Researcher: The target is the addiction module toxin RelE, from Bdellovibrionota: MRRLFVQSTGFYRILNHRPDGEEILRRIEWEILNNPEVGDLVQSTGGVRKMRIADHSRGKGKRGGMRVLYLDLPDRNHTHLIWIYSKDDADDLSPSGKKMIRLLVEKIKGAFK

The starting minibinder is: MKIIESKDPDILMIVFEDETVAAAKVGGLTITFRAIEKLSEKELKELLKEFKEAKKEFEEALK

The two are predicted to dock like this:
Amino acid sequence: MRRLFVQSTGFYRILNHRPDGEEILRRIEWEILNNPEVGDLVQSTGGVRKMRIADHSRGKGKRGGMRVLYLDLPDRNHTHLIWIYSKDDADDLSPSGKKMIRLLVEKIKGAFK
Amino acid sequence: MKIIESKDPDILMIVFEDETVAAAKVGGLTITFRAIEKLSEKELKELLKEFKEAKKEFEEALK
């Protein structure tokens, strides 16, 4: 199995500032490779999914670890890694955050139709 | 882990025992092909060609 993954600038910067960032990226991409629908759909975002992943450096399992926002484009075999955040920082996206993500999704879909 | 440099300086290829990764930066984005298997030399050449085509597509889309 193989797939193209695209890291948005914000996603990349968050992981690149962590010494364990490459290991986290590998785990994220492996889970999505095995099941592109592993994350739950986030309403009002145009198809963005949210998956949970453990934060091993902080001793957190999936429930207390990190959340990854991604958009899968099965027709092109692409996965866009949009954002990553810790449960400690946020429980859910704000309405303004969802709107910003929706606008980004529209731009991505328009660029790769 | 074995790092293979391509002739394109923007592309990094990494071969593991059980997976292969090609990565590049395009217009501030990072793109990755990931395969969950070790690829033959022929498959690696095909992956690199496919990845260069994808990289060009993203470059055009980001203009």
């Amino acid at each position: 199995m193989r797939r193209l993954f695209v890291q948005s600038t914000g996603f990349y910067r968050i992981l690149n500032h962590r010494p364990d960032g490459e290991e986290i990226l590998r785990r994220i991409e492996w889970e999505i490779l095995n099941n592109p629908e592993v994350g739950d759909l986030v309403q009002s975002t145009g198809g963005v999914r949210k998956m949970r992943i453990a934060d091993h450096s902080r001793g957190k399992g999936k429930r207390g670890g990190m959340r990854v926002l991604y958009l899968d484009l099965p027709d092109r075999n692409h996965t866009h890694l949009i954002w990553i955040y810790s449960k400690d920082d946020a429980d859910d996206l704000s309405p303004s955050g969802k709107k910003m993500i929706r606008l980004l999704v529209e731009k991505i879909k328009g660029a790769f139709k | 882990m074995k790092i293979i440099e391509s002739k394109d300086p923007d592309i990094l290829m990494i071969v593991f025992e059980d997976e292969t990764v090609a990565a590049a930066k395009v217009g501030g984005l990072t793109i990755t092909f990931r395969a969950i298997e070790k690829l033959s030399e022929k498959e690696l050449k095909e992956l690199l060609k496919e990845f260069k085509e994808a990289k060009k597509e993203f470059e055009e889309a980001l203009k």

Modeller: All structures and binding outcomes here are computed predictions, not measurements.

Researcher: What does the binder mutation L47N do?

Modeller: Predicted binding is reduced. A hydrophobic residue in the binder's helix becomes polar, but neither version docks reliably, so contacts cannot explain the loss.

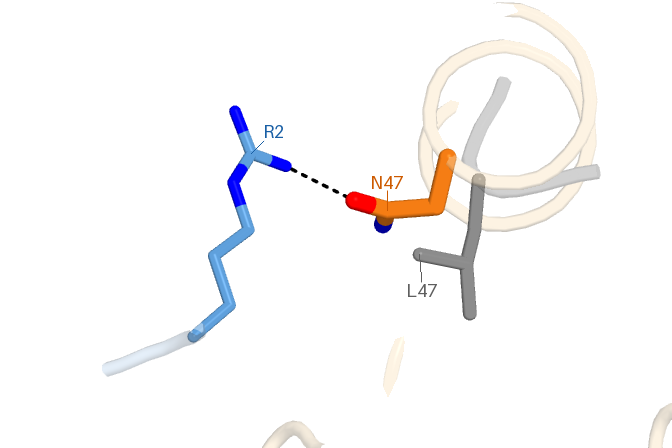
L47N near target Arg2, with the old side chain gray, the new one orange and target residues blue. The close-ups each come from a single predicted structure, whose polar contacts are dashed; some don't hold up in repeat predictions, and the text doesn't count them.

Researcher: And T32Y, in the binder's fourth strand?

Modeller: It is predicted to be tolerated. The bulkier aromatic side chain leaves the docking uncertain, and the starting design remains the reference, our best so far.

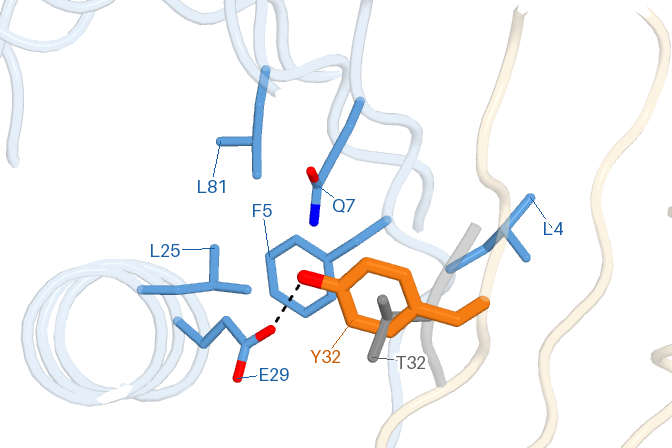
T32Y with target Phe5, Gln7 and Glu29.

Researcher: What about I31E/T32S?

Modeller: The pair is predicted to be damaging. It adds a charge and removes a methyl group from that strand, with no dependable pose to show which matters.

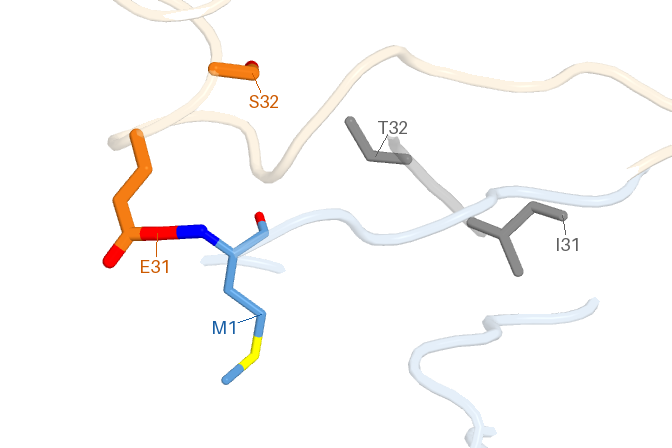
I31E/T32S near target Met1, with the old binder laid onto the new pose.

Researcher: How does R34Y/E57R fare?

Modeller: Predicted binding is reduced. The strand loses a positive charge and the helix has a charge reversed, but the binder's placement remains unresolved.

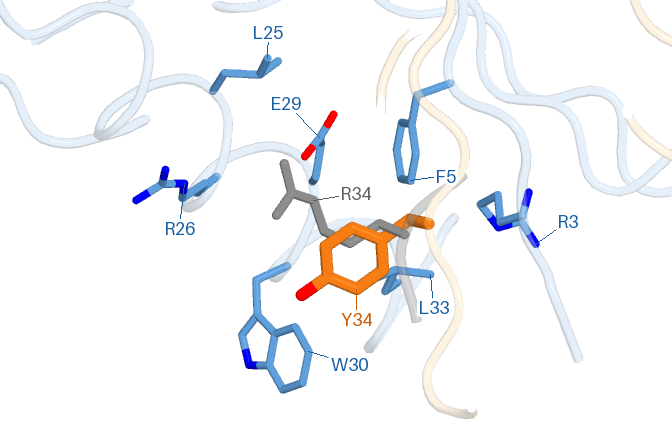
R34Y with target Phe5, Arg26 and Glu29.

Researcher: And I31H alone?

Modeller: It is predicted to be damaging. Histidine is more polar than isoleucine, though there are no trustworthy contacts to compare.

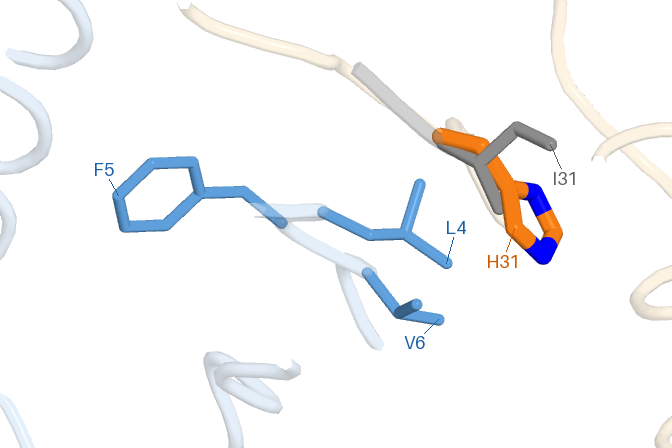
I31H with target Leu4, Phe5 and Val6.

Researcher: What about I31F, which stays hydrophobic?

Modeller: Predicted binding is reduced here too, still without settled docking. Since both rings do worse, isoleucine's branched shape may matter, perhaps because it suits a strand.

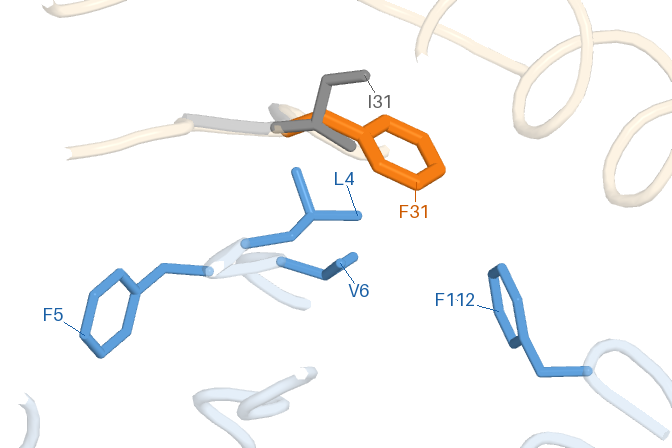
I31F with target Leu4, Val6 and Phe112.

Researcher: What happens with E37G/A61V?

Modeller: This candidate is predicted to be advantageous and becomes the reference. The binder now adopts a credible pose, with Val61 on its helix resting against target Ala111 and Phe112. Gly37, in a loop, makes no lasting target contact. Extra hydrophobic surface or a freer loop could help, and the pair doesn't separate them.

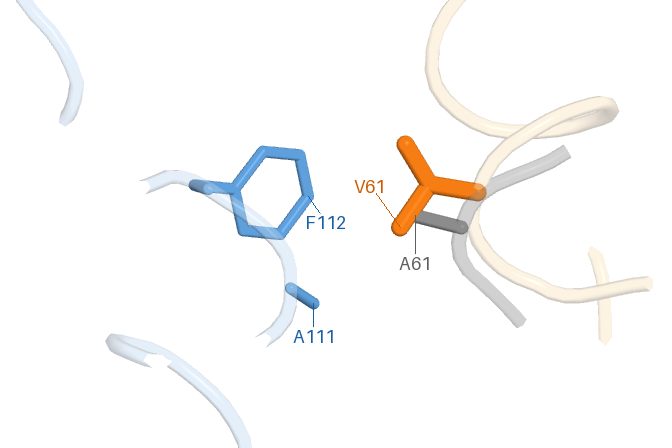
A61V with target Ala111 and Phe112.

Researcher: And A35G on that background?

Modeller: Predicted binding is reduced. Binder Ala35, in the fourth strand, lies against target Arg2, and with glycine the pose becomes uncertain. Losing that methyl contact or loosening the strand may be responsible.

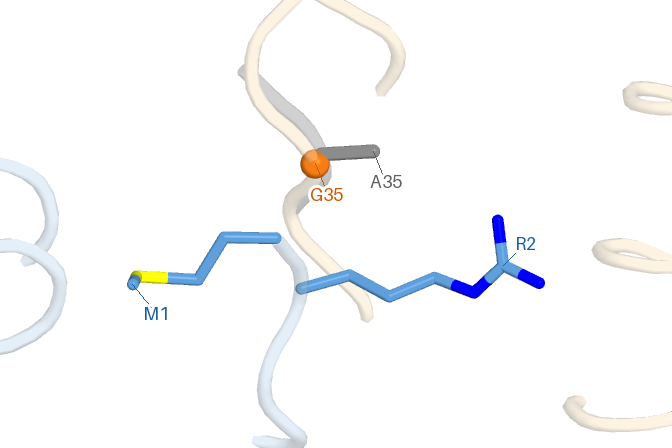
A35G with target Met1 and Arg2.

Researcher: How about I36K/L47F?

Modeller: Predicted binding is improved, and both mutations carry forward. Binder Ile36 has a backbone hydrogen bond to target Met1 and leans on target Trp30 and Leu33. Lys36 keeps that bond and the Trp30 contact, exchanges Leu33 for packing against Met1, and hydrogen-bonds to target Asn34. Its long carbon chain and polar tip seem suited to this mixed surface.

Binder Phe47 only grazes target Arg2, which Leu47 contacts more fully. The binder also loses hydrogen bonds to target Trp30 and Thr9, and its Arg34 leaves target Leu33, so the gain is not easily assigned.

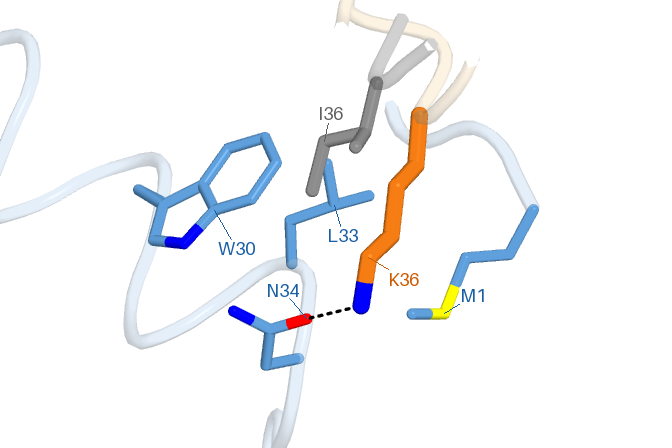
I36K with target Met1, Trp30, Leu33 and Asn34.

Researcher: What does R34W/A35W/F51V do?

Modeller: It is predicted to be severely damaging, and the docking becomes unreliable. In the reference, binder Arg34 pairs its backbone with target Arg3, lies against target Phe5 and Arg26, and forms a salt bridge with target Glu29. Tryptophan cannot supply that charge. A second tryptophan may crowd target Met1 and Arg2, while valine shortens the helix side chain that covers target Leu4. Any of these could contribute.

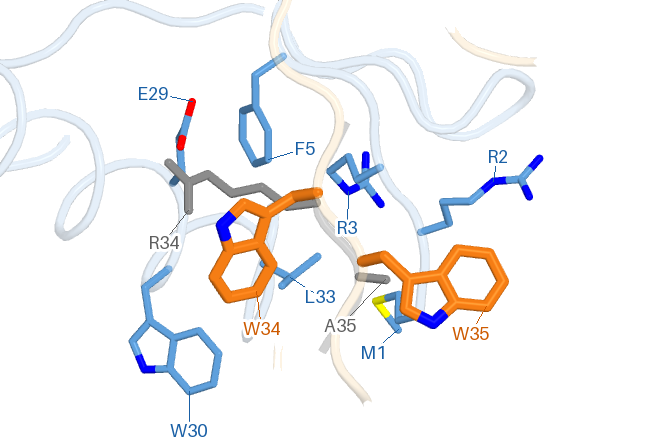
R34W/A35W with target Met1, Arg2, Phe5 and Glu29.

Researcher: And L12K, in the binder's second strand?

Modeller: Predicted binding is improved, making this the reference. Neither leucine nor lysine consistently touches the target, and binder Phe58 loses its contact with target His80. The contacts don't explain the gain.

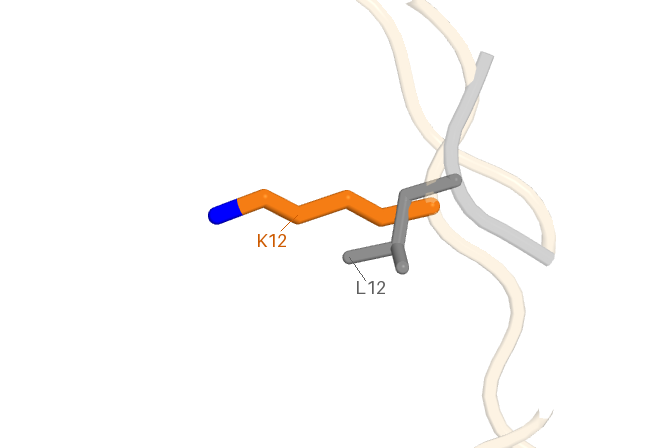
L12K, with no target residue close enough to be drawn.

Researcher: What does A35G do in this reference?

Modeller: Predicted binding is unchanged, so alanine stays. Either residue merely brushes target Met1, Arg2 and Leu33, while binder Phe47 gains contact with target Arg2 and binder Phe58 with target His80. Alanine's contact is lighter than on the earlier background, which may be why its methyl is now dispensable.

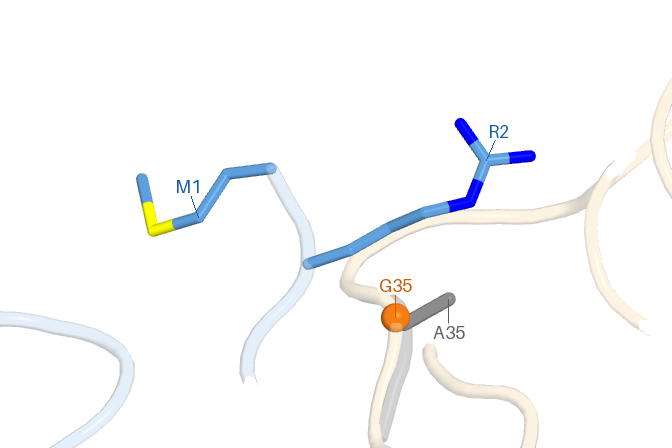
A35G with target Met1 and Arg2.

Researcher: How does R34N/A35I/K36V compare?

Modeller: Predicted binding is sharply reduced, although the backbone bonds to target Arg3 and Met1 survive. Binder Asn34 offers only a neutral hydrogen bond to target Glu29 in place of the salt bridge, and no longer reaches target Arg26. Binder Val36 gains target Leu33 but loses the bond to target Asn34, and binder Ile35 settles against target Arg2. The added packing apparently cannot compensate for losing the long, positive side chains, though no mutation is isolated.

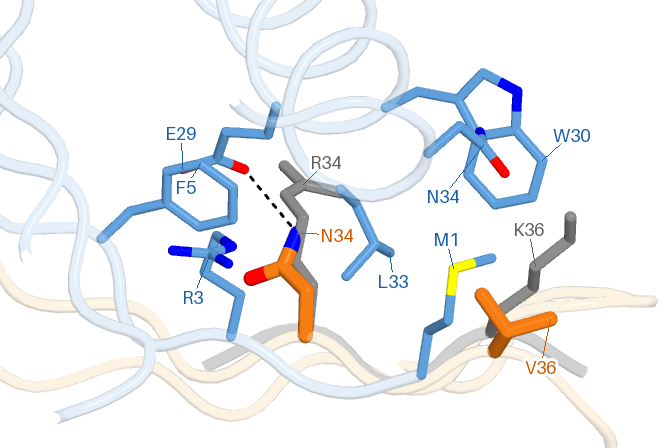
R34N/K36V with target Glu29, Trp30, Leu33 and Asn34.

Researcher: And A35L/E57F/F58K?

Modeller: This candidate is predicted to be strongly damaging, with no stable placement. It removes the salt bridge from binder Glu57 to target Arg76. It also puts a charge where binder Phe58 nestles among target Leu4, Val6, His78 and Phe112, a largely hydrophobic patch. Both are plausible costs, as is leucine's bulk at position 35.

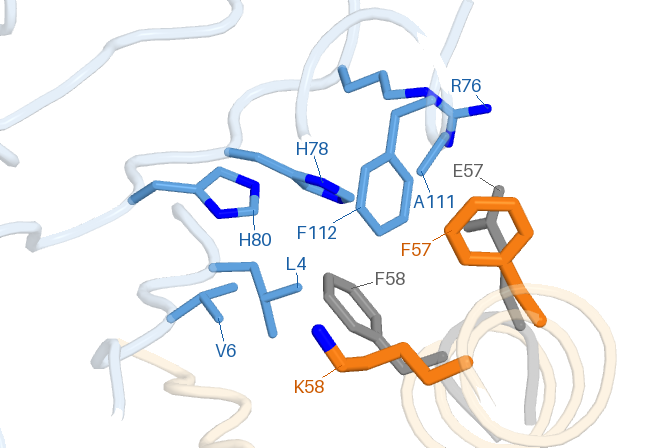
E57F/F58K with target Leu4, Val6, Arg76 and Phe112, the variant laid onto the earlier design's pose.

Researcher: What about E19W/K36E/F47W?

Modeller: Predicted binding is greatly reduced, and the pose is no longer dependable. Binder Glu19, in the third strand, normally forms a salt bridge with target Arg26 and touches target Trp30. Tryptophan forfeits that charge pairing, Glu36 reverses the charge beside target Asn34, and Trp47 adds bulk near target Arg2. Their shares of the loss are unknown.

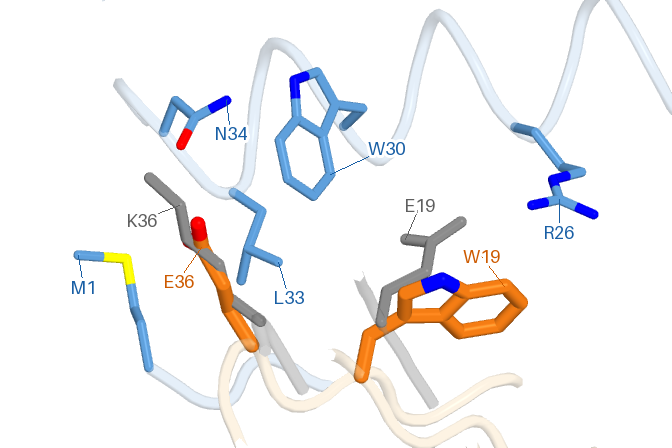
E19W/K36E with target Arg26, Trp30 and Asn34.

Researcher: What happens with A35G/K52E/F58I?

Modeller: It is predicted to be advantageous and becomes the reference. Binder Ile58 keeps only target Phe112 from the patch phenylalanine covers. Elsewhere, binder Thr30 gains packing with target Tyr12, binder Phe47 with target Arg2, and binder Val61 with target Ala111. Gly35 still just skims the target, and position 52 has no persistent contact either way.

A smaller hydrophobic residue may let the helix settle differently. A35G alone is neutral on this background, which points toward the other mutations or the combination.

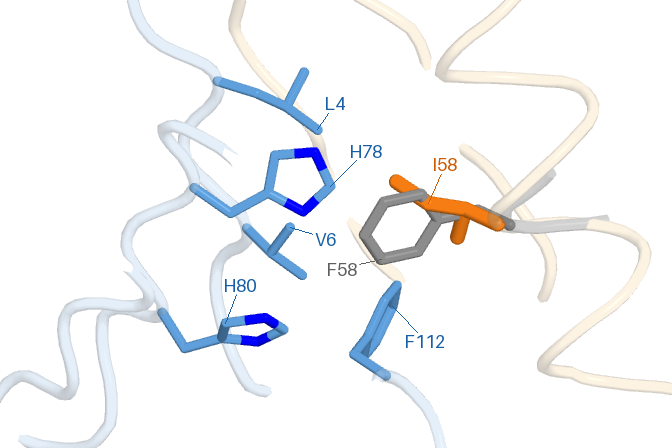
F58I with target Leu4, Val6, His78 and Phe112.

Researcher: And R34E/K36W/E57Q?

Modeller: Predicted binding is heavily reduced, and the docking turns uncertain. Binder Glu34 would face the like charge of target Glu29, Trp36 replaces the lysine that bonds to target Asn34, and neutral Gln57 cannot form a salt bridge with target Arg76. These polar losses probably add up.

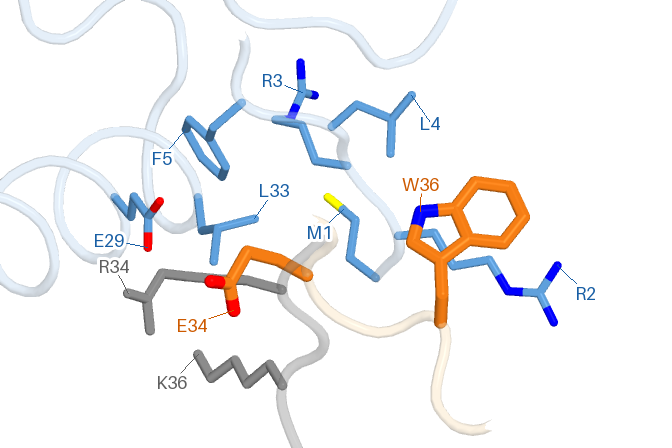
R34E/K36W with target Met1, Phe5, Glu29 and Leu33.

Researcher: Which design is best overall?

Modeller: The one carrying L12K/A35G/I36K/E37G/L47F/K52E/F58I/A61V. Its predicted binding is greatly improved over the start, and its modelled interface is confident.

Its sequence is: MKIIESKDPDIKMIVFEDETVAAAKVGGLTITFRGKGKLSEKELKEFLKEFEEAKKEIEEVLK

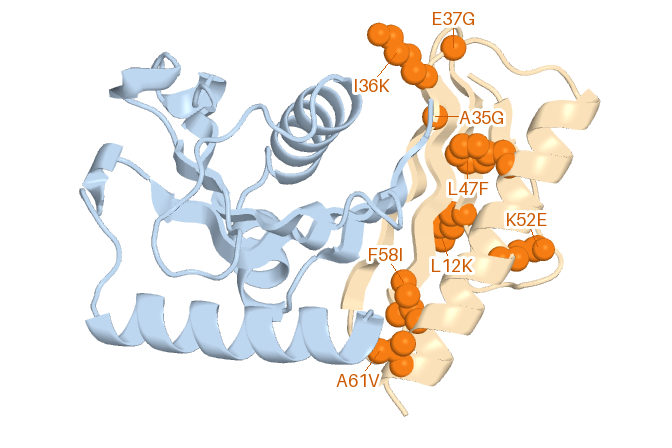
The final complex, with the target pale blue, the binder pale orange and side chains that differ from the start as orange spheres.

Researcher: What does this target want from a binder?

Modeller: The predictions favor a strand laid alongside the target's first strand, with binder Thr30, Thr32, Arg34 and Lys36 making backbone hydrogen bonds to target Gln7, Phe5, Arg3 and Met1, respectively. Long, positive side chains appear to suit position 34, facing target Glu29, and position 36, reaching across target Trp30 to Asn34.

Hydrophobic packing comes from binder Ile31 on target Val6, binder Phe33, Phe51 and Ala54 on target Leu4, and binder Ile58 and Val61 on target Phe112. Binder Glu19, Glu50 and Glu57 supply acids for target Arg26, Arg2 and Arg76, respectively, while binder Lys25 hydrogen-bonds to target Tyr12.

The predictions favor keeping position 35 small and avoiding rings at 31, a charge at 58, and loss of the charges at 19, 34, 36 and 57. Apart from the rings at 31, those cautions rest on combined mutations, so they are less certain for any single position.